# Designing a nanobody against a bacterial sugar-phosphate isomerase

The target is a bacterial RpiB/LacA/LacB family sugar-phosphate isomerase: MIIAIGNDHHGFEQKRIIKEQLQLPHYTIEWLDAGSFSTERVDYPSYGIAVARALCKGQAQYGILLCGTGVGMAIVTNRFKGIYAALAWNEELAQKSKEDDNANILVIPSDYVTNEQVVSMITAWLSAPFKGGRYQDRITMIDKLGGAE

The starting nanobody, numbered sequentially rather than by an antibody scheme, is: QVQLVESVGGLVQPGDSLRLSCAASGPDIPLPMMAWFRQVPGKEREFVSHISGSLITKYADSVEGRFTISRDSAKRTVYLQMNTLAPEDTAAYYCAAAEFERKTAIPPEYYDSWGQGTLVTVSS

In silico complex, binder last:
């Protein structure tokens, strides 16, 4: 399983915890880490863009983004066709984002999620099946947005 | 598209040192992994060294202890300090960059951008 991951400084410690502690039965996880890796501030949307592009190119199956509120990361990634980024702040919401919305990027608002929660949230999200059926019909409606507005 | 340009290589004697640089230009895309490869005509490209955005380095066994990779993030530049050069180090040296840090990035297919290469010749 290949997972792309990105962060700003708010999410740096939680990224470290995820990469050290996340284990999924029957999977070996390979990380594609976009950064950030320094104390220098750069345009944080670049990390969201890198993760979204990795999914669009088929380089990774899932993406994880960590920043303060998560809102900017959710906005930028959801501009990419085929990306369904979910902003989630607890285990139940992370699970339902996969079940109902087929979320392929989980955005974690690091200022609102404890270090103890972060691994269980990702585990619930990745372990959850997409429901399909009428939920896929909604995804199909989203997929038809083509900029004709 | 990111463009990578290596410095001019050279002709040197055994035991000499040479420093290569490679600067990235074009879109301001994060380059968490930068690397050097080399190629002798008729052979496949060989990993030399990489350095991550976290400044984690790795070297091929054949160059460890003699070569040092470093980077300057502000200049988007990677360097290769090559000490104690020997005739077997004669090759075209290529700079490479990737948009993701991996634990180990030895296979050439992990790199998204490549320089045109620069020739280093060590006299026999």
């Amino acid at each position: 399983m290949i997972i792309a991951i990105g962060n700003d400084h708010h999410g740096f410690e939680q990224k470290r915890i995820i990469k050290e502690q996340l284990q999924l039965p029957h999977y070996t996880i390979e990380w594609l880490d976009a950064g950030s890796f320094s104390t220098e501030r750069v345009d944080y949307p670049s990390y969201g863009i890198a993760v979204a592009r990795a999914l669009c190119k088929g380089q990774a199956q899932y993406g994880i983004l960590l920043c303060g509120t998560g809102v900017g990361m959710a906005i930028v990634t959801n501009r990419f066709k085929g990306i369904y980024a979910a902003l989630a702040w607890n285990e139940e919401l992370a699970q339902k984002s996969k079940e109902d919305d087929n979320a392929n990027i989980l955005v974690i608002p690091s200022d609102y999620v404890t270090n103890e929660q972060v691994v269980s949230m990702i585990t619930a999200w990745l372990s959850a099946p997409f429901k399909g059926g009428r939920y896929q019909d909604r995804i199909t409606m989203i997929d038809k947005l083509g900029g004709a507005e | 598209q990111v463009q990578l340009v290596e410095s001019v290589g050279g002709l040197v004697q055994p035991g000499d040192s040479l420093r290569l640089s490679c600067a990235a230009s074009g879109p301001d895309i994060p380059l968490p992994m930068m690397a050097w490869f080399r190629q002798v005509p008729g052979k496949e490209r060989e990993f030399v060294s990489h350095i991550s955005g976290s400044l984690i380095t790795k070297y091929a066994d054949s160059v460890e202890g003699r070569f040092t990779i470093s980077r300057d993030s502000a200049k988007r530049t990677v360097y290769l300090q090559m000490n104690t050069l020997a005739p077997e180090d004669t090759a075209a040296y290529y700079c490479a960059a990737a948009e993701f840090e991996r634990k180990t990035a030895i296979p050439p297919e992990y790199y998204d951008s490549w320089g045109q290469g620069t020739l280093v010749t060590v006299s026999s």

All structures and binding outcomes here are computed predictions, and none has been measured.

1. What does E101G do in the nanobody's CDR3 loop? It is predicted to destabilize the complex. Binder E101 forms a backbone-to-backbone hydrogen bond with target D33 and rests against D33 and F37, whereas the variant has no reliable pose. Glycine removes a like charge near D33, but its flexibility may loosen the backbone pairing. The starting design remains the template, the running best on which each variant is built.

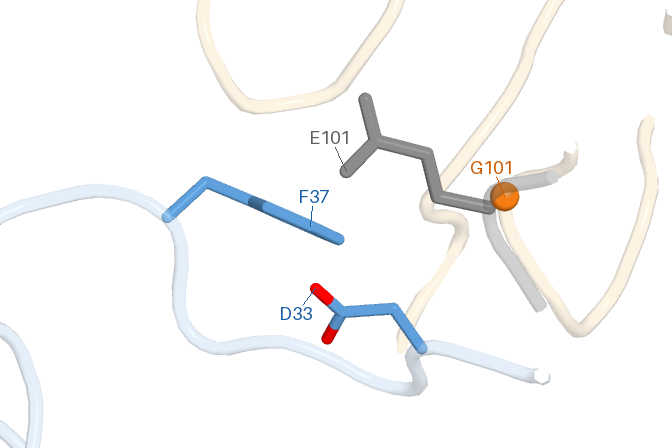
E101G near target D33 and F37, with the old side chain in gray, the new one in orange and target residues in blue. Here and below, any dashes link polar atoms that lie close in one sampled model; the text goes by what most predictions agree on, which may be fewer bonds.

2. What about the neighboring replacement, R102S? Predicted binding is weaker, and the template stays. Binder R102 makes a salt bridge with target E30 and lies against L32 on the same strand. The variant cannot be placed with confidence, plausibly because serine has neither the charge nor the reach for these contacts.

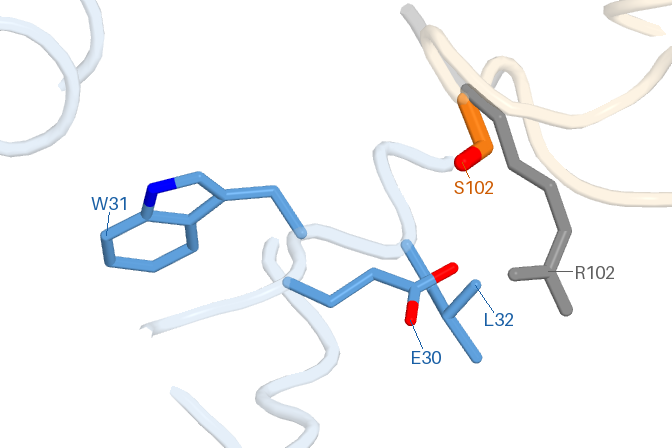
R102S beside target E30, W31 and L32.

3. How do P30I in CDR1 and S54E in CDR2 fare together? The pair is computed to be favorable and becomes the template. Binder P30 touches S46 and Y47 on a target helix, while I30 leans on Y47 alone. Binder S54 only grazes target F37, but the longer glutamate settles against its ring. Either replacement could supply the gain.

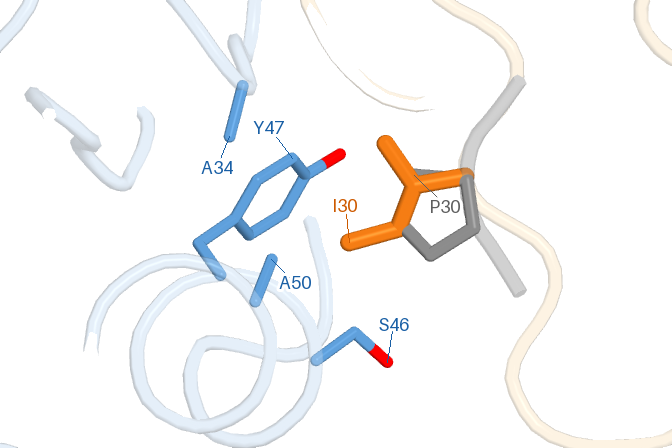
P30I with target A34, S46, Y47 and A50.

4. What happens with P32L in CDR1 and E54F in CDR2? The variant is much less likely to bind, by the model, and is dropped. Binder P32 and E54 both contact target F37, and no dependable pose emerges once they are replaced. Two bulkier side chains may crowd this loop, or CDR1 may miss proline's rigidity.

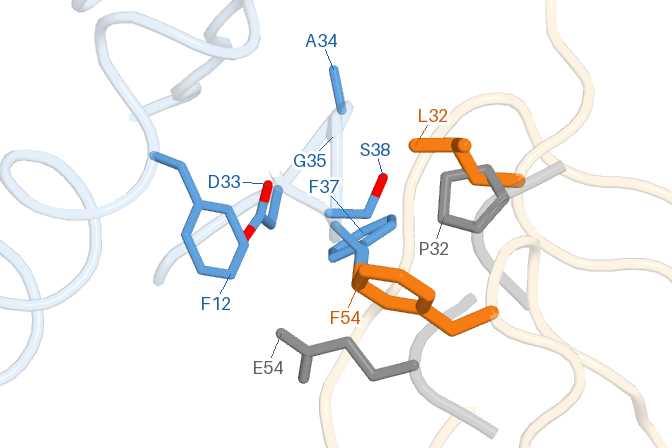
P32L and E54F around target D33, A34, G35 and F37.

5. And E99Q with F100L, both in CDR3? This combination is computed to be unfavorable, so the template stands. Binder E99 lies against target A50, while F100 sits between strand and helix, touching L32, D33, A34, A50 and A54. The variant gives up a charge and an aromatic ring, but its pose is too uncertain to show which matters.

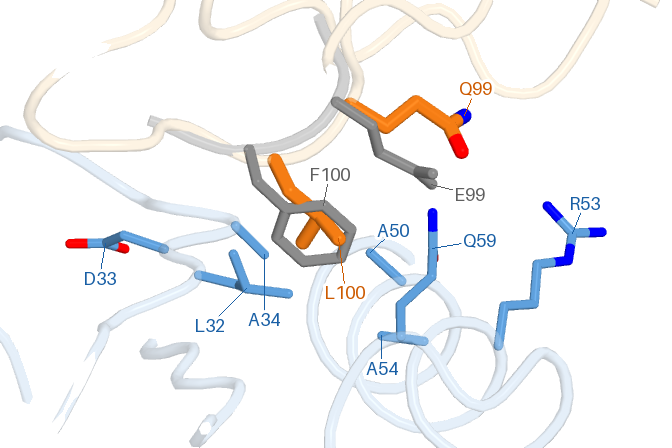
E99Q and F100L near target L32, A34, A50, R53 and A54.

6. What comes of G53S in CDR2 with F100Y and R102N in CDR3? Predicted binding is far weaker, and none is kept. The model finds no convincing placement. Binder G53 has only a glancing contact with target F37 to lose, whereas F100 and R102 both grip the target strand. Asparagine cannot reproduce arginine's salt bridge to target E30, though all three replacements remain suspects.

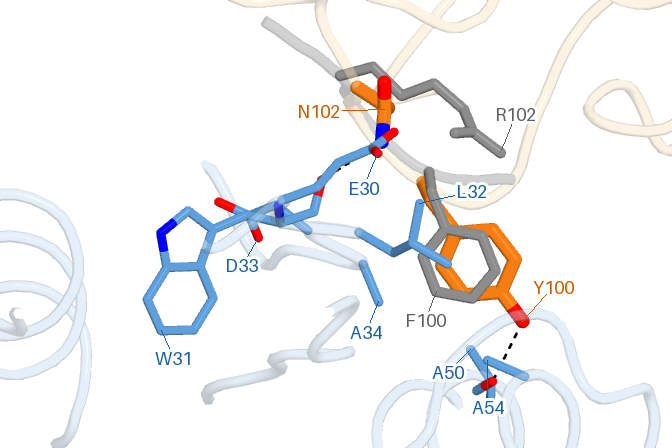
F100Y and R102N beside target E30, L32, D33, A34, A50 and A54.

7. What if F100Y is paired with G53F instead? Predicted binding is about unchanged, and the template is retained. Binder Y100 keeps phenylalanine's contacts and adds hydrogen bonding to the backbone of target A50 and A54. Binder F53 and I30 both come to rest on target F37, but R102 loses its salt bridge to target E30. Gains and losses may cancel, and tyrosine evidently can fit here.

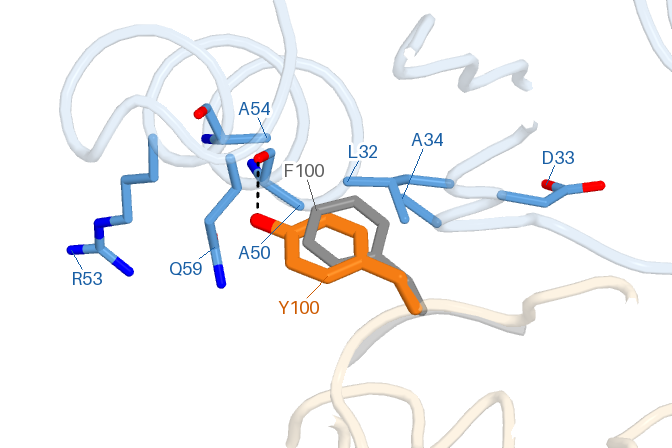
F100Y among target L32, D33, A34, A50 and A54.

8. How does the trio G53P, A98Y and F100L perform? It is predicted to stabilize the complex and becomes the template. Binder P53 meets target F37 more fully than glycine does. In CDR3, A98 has no lasting contact, but Y98 reaches target Q59, lying against it and forming a hydrogen bond. L100 keeps the ring's contacts except target A50.

Elsewhere, binder Y110 touches Q59, and binder E99 and D112 form salt bridges with target R53 and K57, respectively. The gain cannot be assigned to one replacement, but leucine is workable at position 100, which casts suspicion on the earlier E99Q.

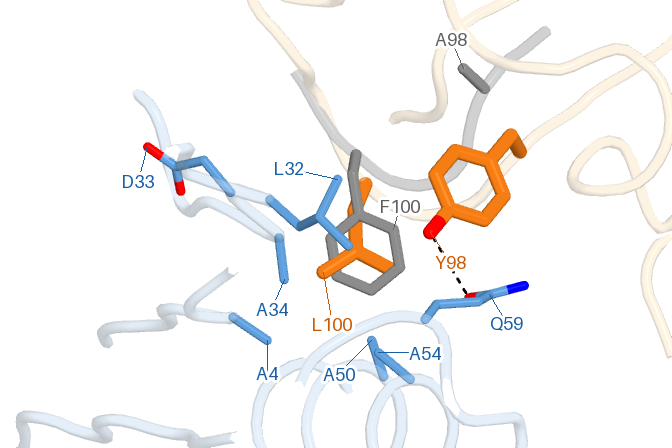
A98Y and F100L with target L32, D33, A34, A54 and Q59.

9. What follows from L100W and Y110S in CDR3? They are predicted to destabilize the complex severely and are discarded. Binder L100 nestles among target L32, D33, A34 and A54, and Y110 touches Q59, but the variant has no trustworthy pose. Tryptophan may be too large for a site that accepts leucine, phenylalanine and tyrosine, although the loss of Y110 could contribute.

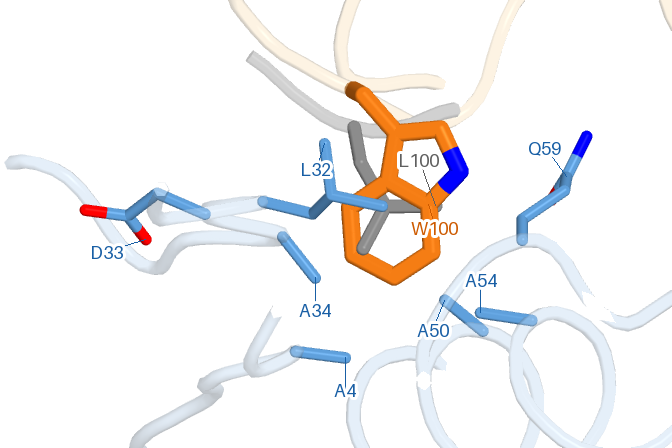
L100W among target L32, D33, A34 and A54.

10. Where do E54D in CDR2 and T104G in CDR3 lead? The variant is about as likely to bind as the template, by the model, and is not adopted. The shorter aspartate no longer holds contact with target F37, and glycine loses threonine's faint touch on target E30. Neither contact appears essential in this setting.

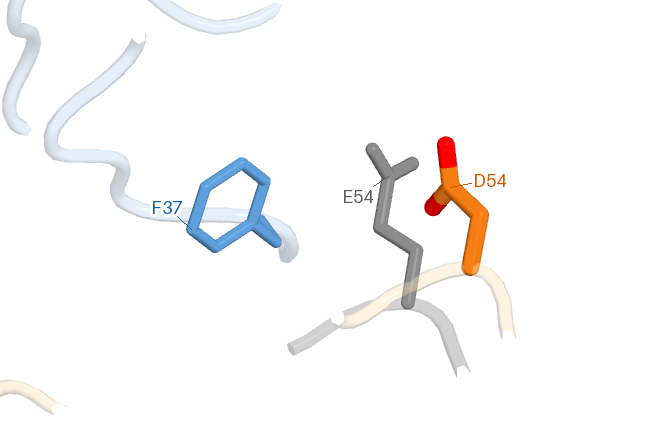
E54D next to target F37.

11. How about Y98L with E99A in CDR3? The pair is computed to be strongly unfavorable, leaving the template in place. No reliable pose is found. Leucine cannot make binder Y98's hydrogen bond to target Q59, and alanine cannot make E99's salt bridge to target R53. Removing both polar links probably costs the loop its hold on this side of the site.

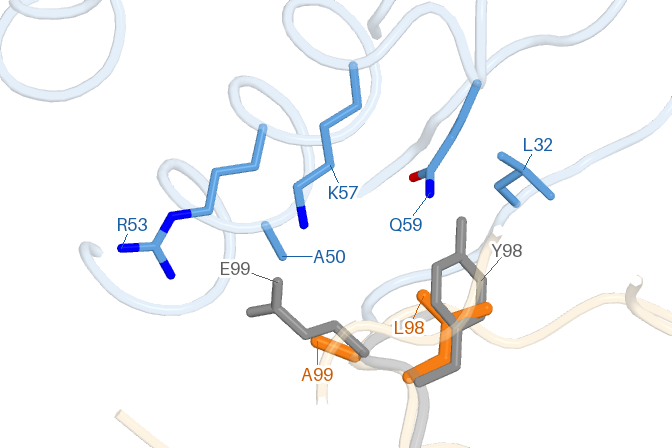
Y98L and E99A near target A50, R53, K57 and Q59.

12. What does the single CDR2 replacement I56P do? Predicted binding is stronger, and the variant becomes the template. Neither residue steadily touches the target, so the effect is presumably indirect, perhaps through a stiffer loop. Binder E99 gains a salt bridge to target K57, and D112 a hydrogen bond to target Q59, while Y110 leaves Q59. Binder E54 also takes E101's place near the like charge of target D33.

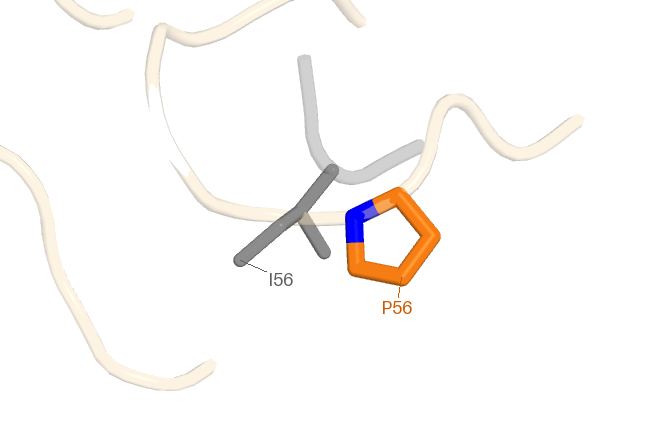
I56P, with no target residue close enough to be drawn.

13. What is the effect of M33Q, at the end of CDR1, with T104N in CDR3? The variant is more likely to bind, by the model, and takes over as the template. Neither position has a lasting target contact before or after. The only contact change puts binder E101 back near negatively charged target D33, so the contacts do not explain the gain.

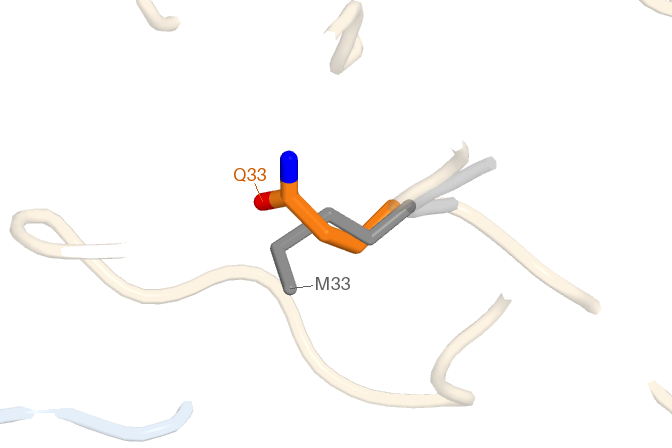
M33Q, with no target residue near enough to show.

14. How do P32R in CDR1 and E101S in CDR3 compare with the template? They are computed to be unfavorable and are set aside. Binder R32 keeps proline's contact with target F37, touches A34 and hydrogen-bonds to its backbone. S101 preserves the backbone bond to target D33 without the like charge, and binder E54 gains a salt bridge to target K19. However, binder I30 loses target Y47. That loss, or a more flexible CDR1, may outweigh the attractive additions.

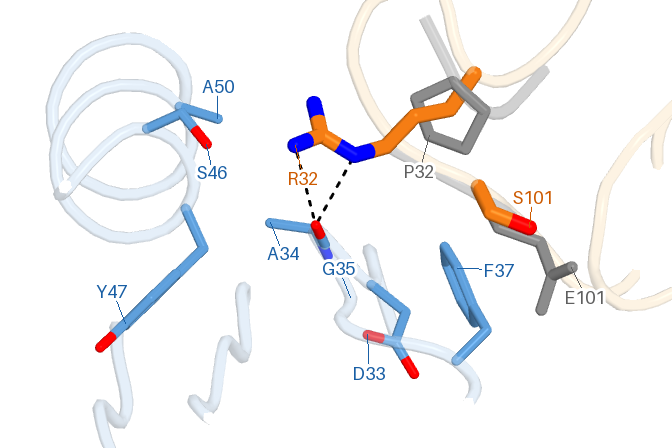
P32R and E101S with target D33, A34, F37 and Y47.

15. What happens when P53G, Y98A and L100V are combined? Predicted binding is weaker, and the template holds. All three shrink a binder side chain: G53 only brushes target F37, A98 loses Q59, and V100 no longer reaches A54. Binder E99 also leaves target A50, although E101 gains contact with D33. The pattern suggests a looser hold on the target helix.

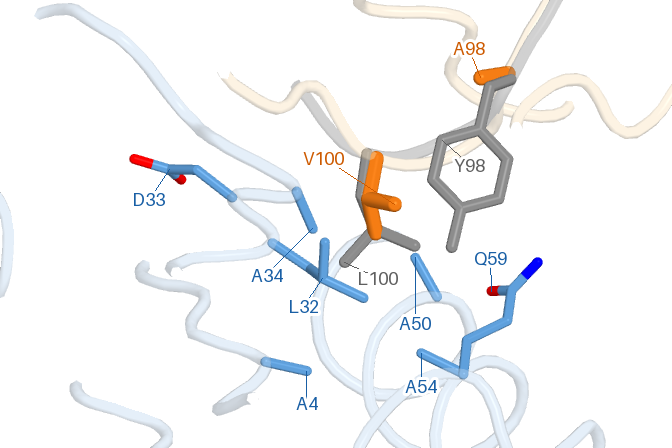
Y98A and L100V near target L32, A34, A54 and Q59.

16. And Y98A alongside T57S in CDR2? This variant is less likely to bind, by the model, and is not kept. Binder position 57 has no steady contact as either threonine or serine. Alanine at 98 gives up both the packing and the hydrogen bond with target Q59, and binder E99 again slips off target A50. Losing tyrosine is the likelier cause, though it is not tested alone.

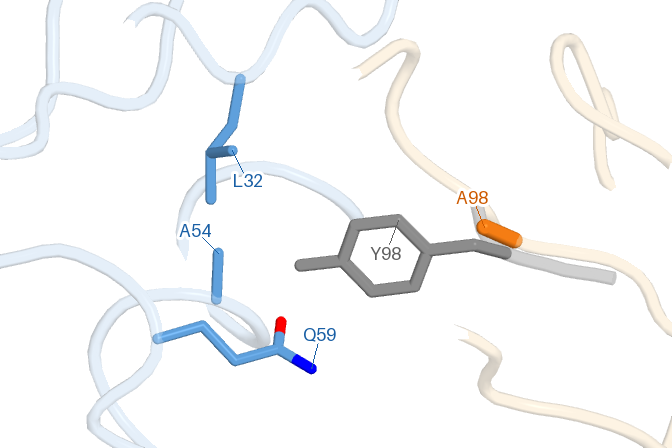
Y98A with target L32, A54 and Q59.

17. What if Y98A comes with E54S? The pair is predicted to destabilize the complex, so the template is unchanged. Serine removes a like charge near target D33 but only skims F37. Once more, binder A98 misses target Q59 and E99 loses A50. The repetition suggests that tyrosine also helps position its neighbor.

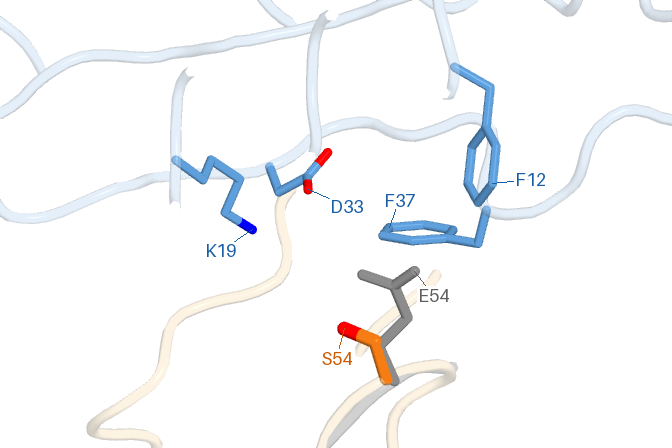
E54S near target F12, K19, D33 and F37.

18. How does the combination of P53A, E54S and L100V fare? Predicted binding is much weaker, and the variant is dropped. Binder A53 and S54 both still contact target F37, but V100 falls short of A54. Although binder Y98 is unedited, it loses its contacts with target Q59, and E99 leaves A50. Smaller side chains may reseat CDR3, though no single replacement can be blamed.

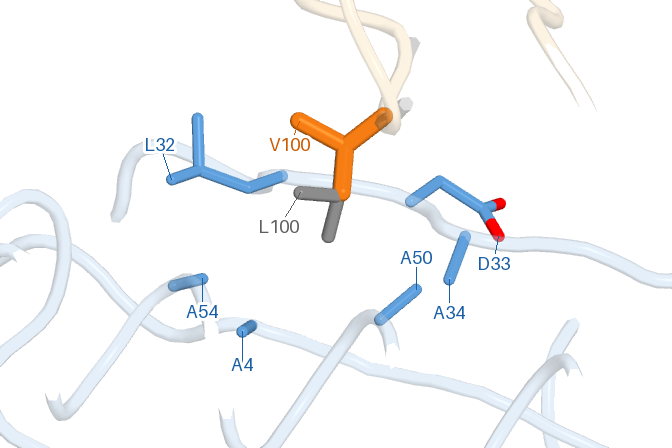
L100V among target L32, D33, A34, A50 and A54.

The best design overall is variant 13, which carries P30I, M33Q, G53P, S54E, I56P, A98Y, F100L and T104N. Its interface is modelled confidently, and its predicted binding is far stronger than the starting design's.

Its sequence is: QVQLVESVGGLVQPGDSLRLSCAASGPDIILPQMAWFRQVPGKEREFVSHISPELPTKYADSVEGRFTISRDSAKRTVYLQMNTLAPEDTAAYYCAAYELERKNAIPPEYYDSWGQGTLVTVSS

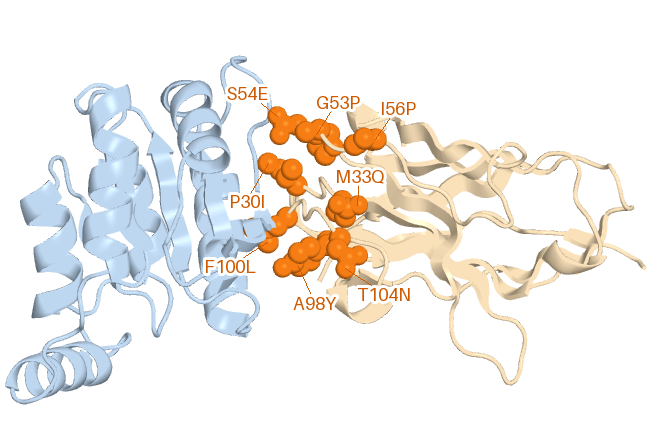
The whole final complex, with the target in pale blue, the binder in pale orange and side chains that differ from the start as orange spheres.

For this target, the predictions favor a CDR3 that spans the strand at E30–D33 and the nearby helix. Binder position 100 suits a hydrophobic side chain long enough to reach from target L32 to A54: leucine, phenylalanine and tyrosine can fit, while variants with valine or tryptophan fare worse. Along the strand, the model favors keeping binder E101, whose backbone pairs with target D33, and a long, positive R102 facing E30. On the other side, it favors acidic binder residues at 99 and 112 for target R53 and K57, and tyrosine at 98 for target Q59.

Around target F37, the favored design has compact prolines at binder positions 32 and 53 and glutamate at 54, with hydrophobic I30 against target S46 and Y47. Proline at binder position 56 helps without steady contact. The predictions argue against glycine at 101, serine at 102, and combinations that trim Y98, neutralize E99 or enlarge P32. Extra hydrogen bonds or relief of a like charge do not by themselves guarantee stronger predicted binding.